The target is a lipid/polyisoprenoid-binding YceI-like domain-containing protein from Burkholderiales.

Target sequence: MKNFALALSLLLVSICTQAAEYKRVDISASQIRFTSRQMGVPVEGAFRKFDASLAFDPEAPSAARGQLRIDLSSIDTGVREVDEEVVGAHWFDVKRHPDARFEMRQILSQGGERFQISGALNLKGVTQPVVLNAVLKRSASQAVMEGSFVIKRLDFGVGGGAWGDVKIVANEVTVQFHLVLRP

Starting minibinder sequence: MTEEKKKRAKEIYRLLDIAAEEYQKIYKDLVNSGGNNEEDLEVLKKSRRLNALNLMKQLEELE

Here is the predicted structure of the unmutated complex.
Amino acid sequence: MKNFALALSLLLVSICTQAAEYKRVDISASQIRFTSRQMGVPVEGAFRKFDASLAFDPEAPSAARGQLRIDLSSIDTGVREVDEEVVGAHWFDVKRHPDARFEMRQILSQGGERFQISGALNLKGVTQPVVLNAVLKRSASQAVMEGSFVIKRLDFGVGGGAWGDVKIVANEVTVQFHLVLRP
Amino acid sequence: MTEEKKKRAKEIYRLLDIAAEEYQKIYKDLVNSGGNNEEDLEVLKKSRRLNALNLMKQLEELE
Repeated sequence: MKNFALALSLLLVSICTQAAEYKRVDISASQIRFTSRQMGVPVEGAFRKFDASLAFDPEAPSAARGQLRIDLSSIDTGVREVDEEVVGAHWFDVKRHPDARFEMRQILSQGGERFQISGALNLKGVTQPVVLNAVLKRSASQAVMEGSFVIKRLDFGVGGGAWGDVKIVANEVTVQFHLVLRP
Repeated sequence: MTEEKKKRAKEIYRLLDIAAEEYQKIYKDLVNSGGNNEEDLEVLKKSRRLNALNLMKQLEELE
């Protein structure tokens, strides 16, 4: 009986450690933004609607799983005519491709609450690998995962025809995320 | 208008000047290329207009 009670106590400690896993993204507290450059000028926007599923334990990051779906029609640059252009056929073509999707494949600790995340981004029907760096800021009841990464829009066919001229619109788009994670 | 808003407004005017300068460079290259560039010129003009709308909206929001 003593050995069984000791083994049970060790098991309970292990279960409590794994129960500190973050399993939900608080969408209303989270933000996904981007910055594009047009003729040397930054143009910023956000996506107002997205959903995510996540299973992430910072103490065991190799088991992490995550997916993100962005409603591309929810783009908001603050200017309606700009938003209308970007949802159109030359850009996102949301009638045919309503969502961008990210599937996390791996998350590796880099030390000091920093993580390298790799996965697949599907945008406008094209899938490309993405590697990004993120910082985790933990508190007692939640965490915030923040970072930025660069995509090349032409790798996804975003900005077709003459919009492909990178002197007019830069190929690089910086994506910035602020994701509030909850147990 | 606060000093922060004045500084932002000056930056927006600087960005308008940068965009105008880049527009002229691209326009000259397209015209001088000697090729069929009608679609390229239409996209350049539209990009300039959308860029200006965005910057003017930001300037209006400072008031």

All structures here are computed, and every verdict on binding is a prediction from a modelled interface, not a measurement.

Q: Binder Arg48, in helix 2, only grazes target Met39. Would p.Arg48Ile hurt how this binder sticks to the target?

A: No, likely no real effect. Isoleucine settles against Met39, as does binder Ile26, but binder Asn54 loses target Val79. The changes may cancel, and the starting design stays.

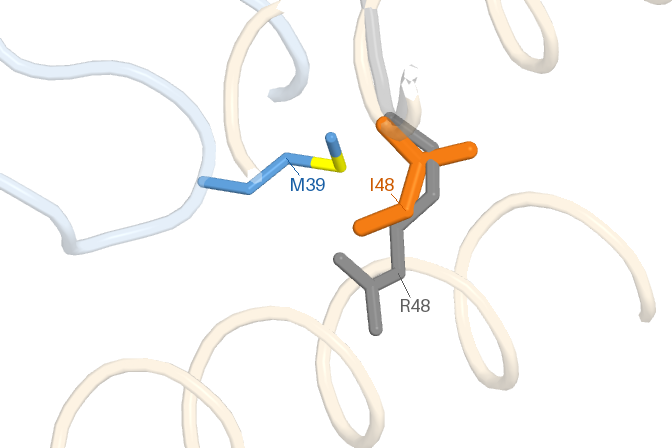
The p.Arg48Ile edit beside target Met39, with the old side chain gray, the new one orange and target residues blue. Dashes in these pictures mark polar contacts in a single prediction; some don't hold up in repeat predictions, and the text doesn't count them.

Q: In helix 2, Leu44 touches target Ile168, Leu55 touches target Val41, and Lys46 lies against target Trp163 while forming a salt bridge with target Glu85. Is combining p.Leu44Ile, p.Lys46Val and p.Leu55Ile a gain or a loss for binding?

A: A predicted loss, so it is dropped. Both isoleucines keep their partners, while Val46 retains only Trp163. The missing salt bridge is a plausible cause, though not an isolated one.

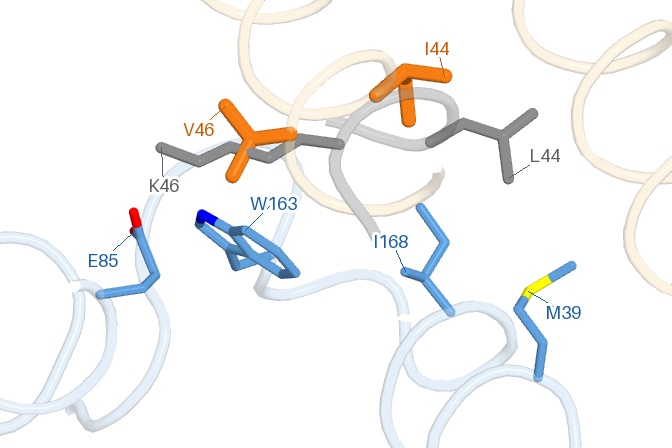
The p.Lys46Val and p.Leu44Ile edits with target Met39, Glu85, Trp163 and Ile168.

Q: Binder Asn54, in helix 2, rests on target Val79. How would you tag p.Asn54Tyr: better, worse or tie?

A: Better, by prediction, and it becomes the best design so far. Tyrosine keeps Val79, reaches target Val43 and hydrogen-bonds to the backbone of target Glu44. Its ring probably suits the greasy valines, while its hydroxyl can satisfy a polar backbone group.

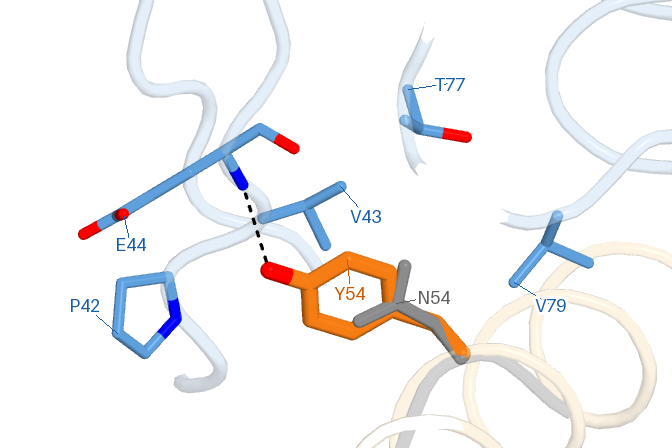
The p.Asn54Tyr edit with target Pro42, Val43, Glu44, Thr77 and Val79.

Q: The binder's loop residue Asn36 has no lasting target contact. In helix 2, its Val43 meets target Ala162 and Trp163, and Arg49 pairs with target Glu81. Would p.Asn36Asp, p.Val43Thr and p.Arg49Met together hurt binding?

A: Yes, they are predicted to hurt badly and are discarded. The binder docks differently, with Asp36 and Thr43 off the target and Met49 against target Val43, Thr77, Val79 and Val82. Putting a hydroxyl into a hydrophobic contact and removing a salt bridge could both undermine the earlier placement.

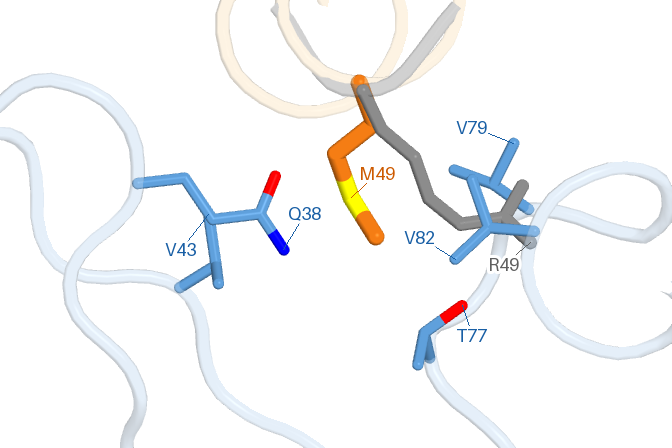
The p.Arg49Met edit, with binders superimposed, beside target Gln38, Val43, Thr77, Val79 and Val82.

Q: In helix 2, Asn51 touches target Val41 and hydrogen-bonds to the target's Gln38 backbone. Tyr54 spans target Val43, Glu44 and Val79, and Lys57 also meets Val79. Do p.Asn51Val, p.Tyr54Trp and p.Lys57Arg amount to a gain or a loss?

A: Seemingly a heavy loss, and none is kept. The variant has no reliably predicted placement, so its contacts are unknown. Valine lacks asparagine's hydrogen-bonding amide and tryptophan lacks tyrosine's hydroxyl, either of which might matter.

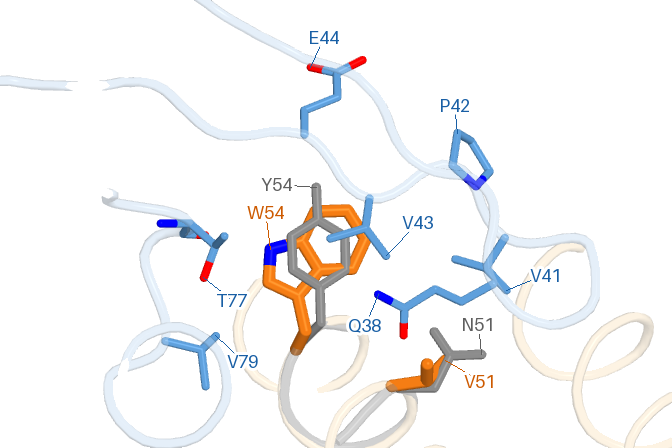
The p.Tyr54Trp and p.Asn51Val edits, with binders superimposed, near target Gln38, Val41, Val43, Glu44 and Val79.

Q: Binder Ile26, in helix 1, nestles among target Met39, Lys167 and Ile168. Is p.Ile26Leu better, worse or a tie?

A: A predicted tie, so Ile26 stays. Leucine keeps the same partners, suggesting that this site accepts either shape of medium-sized hydrophobic side chain.

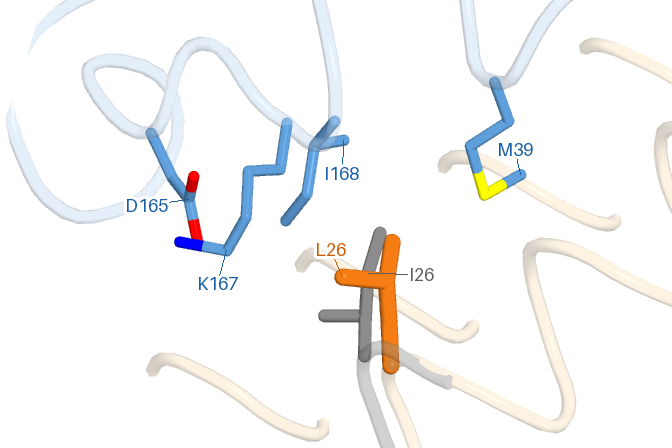
The p.Ile26Leu edit with target Met39, Asp165, Lys167 and Ile168.

Q: Along helix 2, Arg48 skims target Met39, Leu53 leans on target Glu81, and Leu55 covers target Val41. Would p.Arg48Met, p.Leu53Lys and p.Leu55Val together weaken binding?

A: Yes, they are predicted to, and are set aside. Met48 makes fuller contact with Met39 and Lys53 forms a salt bridge with Glu81, but the shorter Val55 hardly reaches Val41. That lost hydrophobic cover may outweigh an exposed charge pair.

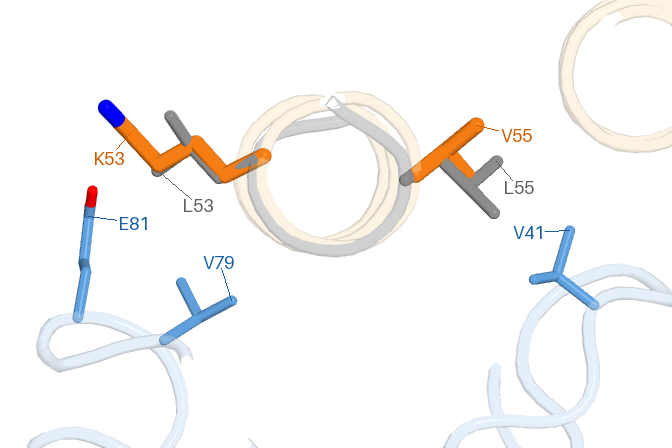
The p.Leu53Lys and p.Leu55Val edits with target Val41, Val79 and Glu81.

Q: Glu22, in helix 1, touches target Met39. In helix 2, Leu50 sits among target Glu81, Val82 and Glu85, and Tyr54 meets target Val43, Glu44 and Val79. Is the variant with p.Glu22Met, p.Leu50Asn and p.Tyr54Lys a gain or a loss?

A: A large predicted loss, and it goes no further. Met22 keeps Met39, but Asn50 holds only Val82. Lys54 keeps Val79 and hydrogen-bonds to the backbone at Glu44 and target Thr77, yet loses Val43. Binder Arg49 also loses its salt bridge with Glu81. Polar side chains probably cover these target valines poorly.

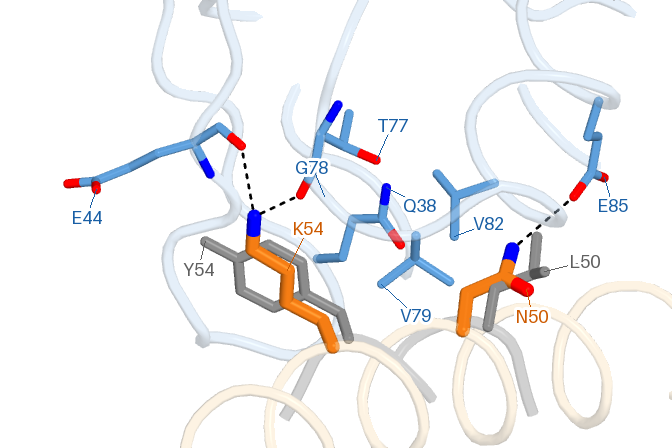
The p.Tyr54Lys and p.Leu50Asn edits near target Glu44, Thr77, Val79, Val82 and Glu85.

Q: In helix 1, Leu15 contacts target Val41 and Pro42, while Ala19 brushes target Met39 and Val41. Asp40, in helix 2, just reaches target Ala162. Which tag fits p.Leu15Tyr, p.Ala19Asn and p.Asp40Pro together: better, worse or tie?

A: Better, as computed, and all three carry forward in the best design so far. Tyr15 keeps leucine's partners, Asn19 remains marginal, and Pro40 fits against Ala162. Binder Glu39 gains a hydrogen bond to the Ala162 backbone, and binder Asn51 gains one to target Gln38. Proline may steady the early part of helix 2, and tyrosine offers a broader surface, but the credit cannot be divided.

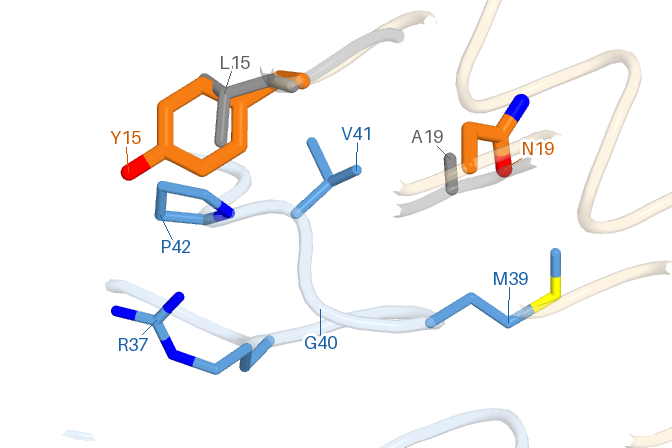
The p.Leu15Tyr and p.Ala19Asn edits with target Arg37, Met39, Gly40, Val41 and Pro42.

Q: Neighbors in helix 2, Leu53 meets target Glu81, Tyr54 meets target Val43, Glu44 and Val79, and Leu55 meets target Val41. Would p.Leu53Trp, p.Tyr54His and p.Leu55Met hurt the binder's hold?

A: Yes, severely in the prediction, so they are rejected. The binder shifts, placing Trp53 against target Glu81, Val82, Glu85 and Trp163, while His54 and Met55 lose steady contact. The bulky tryptophan may favor another arrangement, or histidine may be a poor substitute for tyrosine.

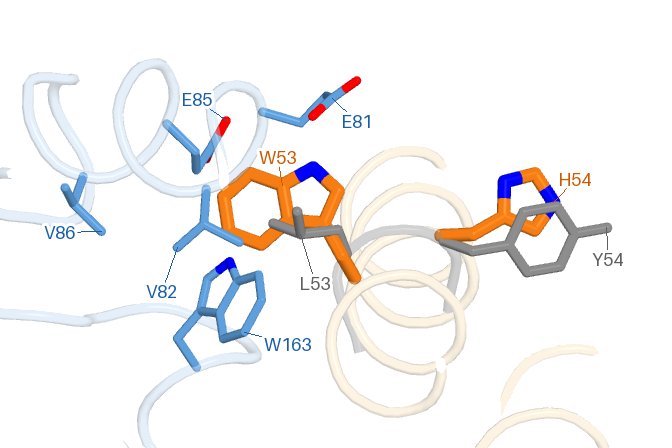
The p.Leu53Trp and p.Tyr54His edits, with binders superimposed, beside target Glu81, Val82, Glu85, Val86 and Trp163.

Q: In helix 1, Tyr15 lies over target Val41 and Pro42, and Asp29 has no regular partner. Leu55, in helix 2, also meets Val41. Would you call p.Tyr15Ile, p.Asp29Trp and p.Leu55Met a gain or a loss?

A: Seemingly a major loss, and the edits are abandoned. The binder sits differently, with none of the new side chains consistently touching the target. Changing two residues around Val41 at once may loosen an anchor, though Trp29 could also contribute.

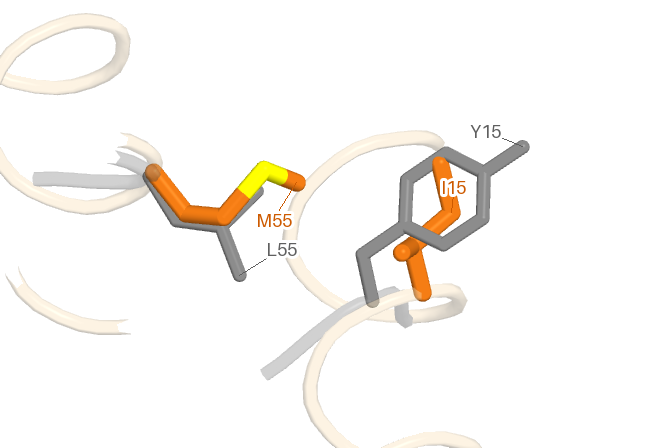
The p.Tyr15Ile and p.Leu55Met edits, with binders superimposed and no target residue near enough to draw.

Q: Binder Lys28, in helix 1, makes no persistent target contact. Does p.Lys28Asn rate as better, worse or a tie?

A: A tie in the prediction, and Lys28 remains. Asparagine stays clear of the target too, which probably explains the indifference.

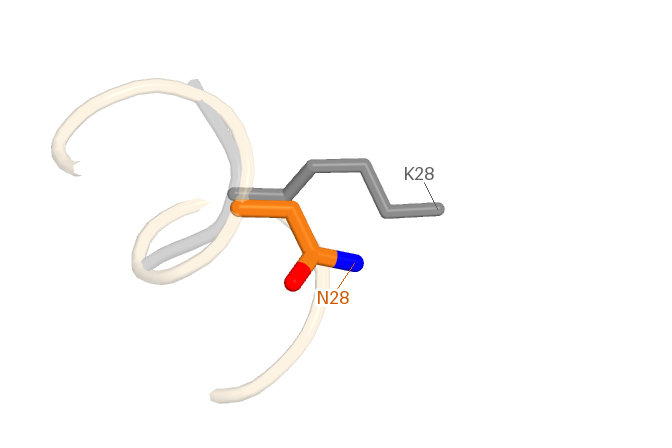
The p.Lys28Asn edit, with no target residue close enough to show.

Q: Binder Ser47, in helix 2, touches target Met39 and Trp163 and hydrogen-bonds to target Gln38 through both backbone and side chain. Would p.Ser47Ala hurt binding?

A: No, little effect is predicted, and serine stays. Alanine loses the side-chain bond and Met39, but keeps the backbone bond and fits against Gln38 and Trp163. The hydroxyl appears dispensable.

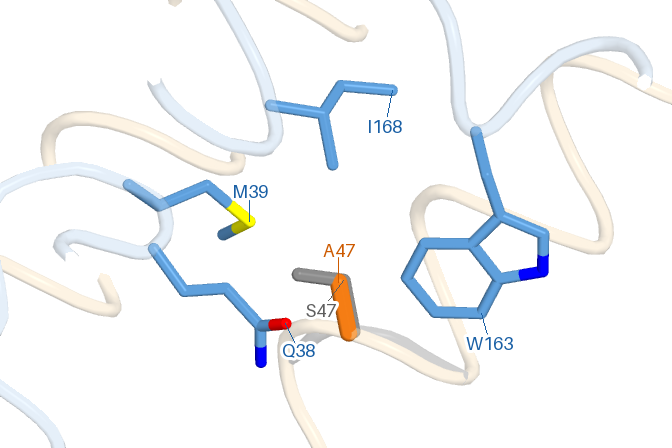
The p.Ser47Ala edit with target Gln38, Met39, Trp163 and Ile168.

Q: In helix 1, Glu4 and Lys10 lie clear of the target, while Glu22 touches target Met39. Are p.Glu4Ala, p.Lys10Ala and p.Glu22Lys together a gain or a loss?

A: Seemingly neither: a predicted wash, so they are not adopted. The alanines remain outside the interface. Lys22 still touches Met39, presumably through the hydrocarbon stem that lysine and glutamate both have.

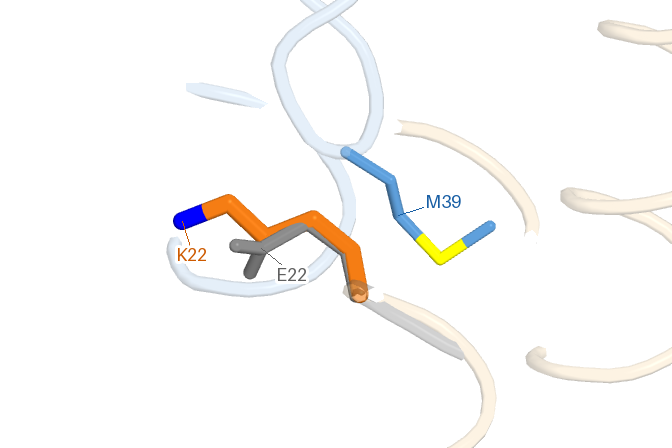
The p.Glu22Lys edit beside target Met39.

Q: With binder Glu22 still against target Met39, how would you tag p.Glu22Lys alone: better, worse or tie?

A: Worse, by prediction, so Glu22 is retained. Lysine keeps Met39 and hydrogen-bonds to its backbone, but binder Ile18 loses target Gly40 and binder Asn51 loses contacts with target Gln38. Those losses may outweigh the gains, although the contacts do not explain why the same edit is tolerated alongside the alanines.

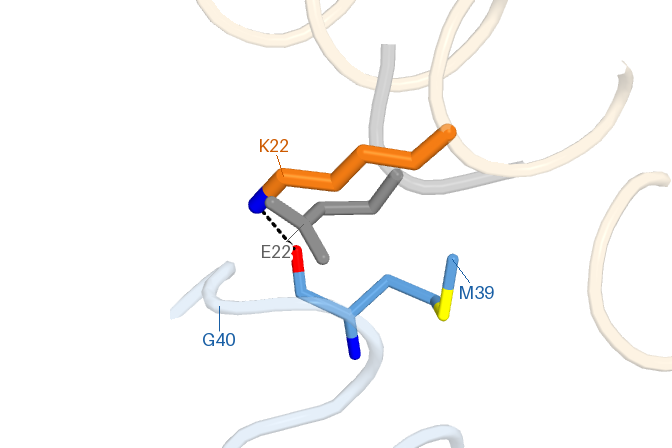
The p.Glu22Lys edit with target Met39 and Gly40.

The best design overall carries p.Leu15Tyr, p.Ala19Asn, p.Asp40Pro and p.Asn54Tyr. It is predicted to bind far better than the start, with a confidently modelled interface.

Final sequence: MTEEKKKRAKEIYRYLDINAEEYQKIYKDLVNSGGNNEEPLEVLKKSRRLNALYLMKQLEELE

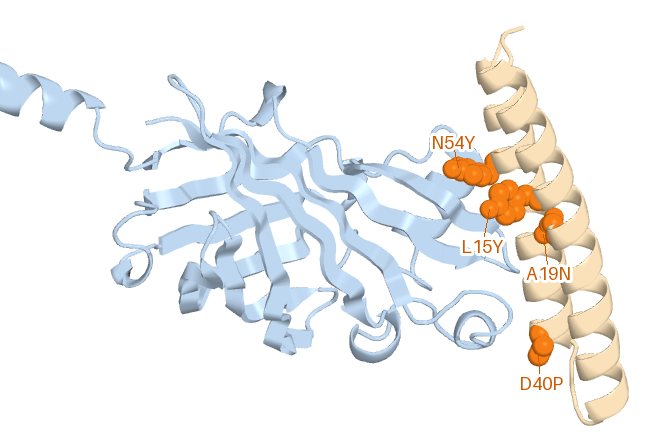
The whole final complex, with the target pale blue, the binder pale orange and side chains that differ from the start as orange spheres.

The predictions favor a binder that covers this target's hydrophobic patches and hydrogen-bonds to the backbone beside them. The clearest case is tyrosine at binder position 54, spanning target Val43 and Val79 and bonding to Glu44.

Combined edits give less certain support for binder Tyr15 and Leu55 over target Val41, Leu50 against target Val82, and binder Val43 and Pro40 at target Ala162, with that valine also meeting Trp163. They likewise favor Lys46 opposite target Glu85 and Asn51 beside target Gln38. Binder position 26 accepts isoleucine or leucine, and position 47 accepts serine or alanine.

The predictions discourage polar replacements at binder positions 43 and 50, shortening Leu55, replacing Tyr54 and introducing Lys22 alone, though only the last is tested in isolation. An added salt bridge or hydrogen bond is not enough to improve predicted binding in the variants that also give up hydrophobic contact.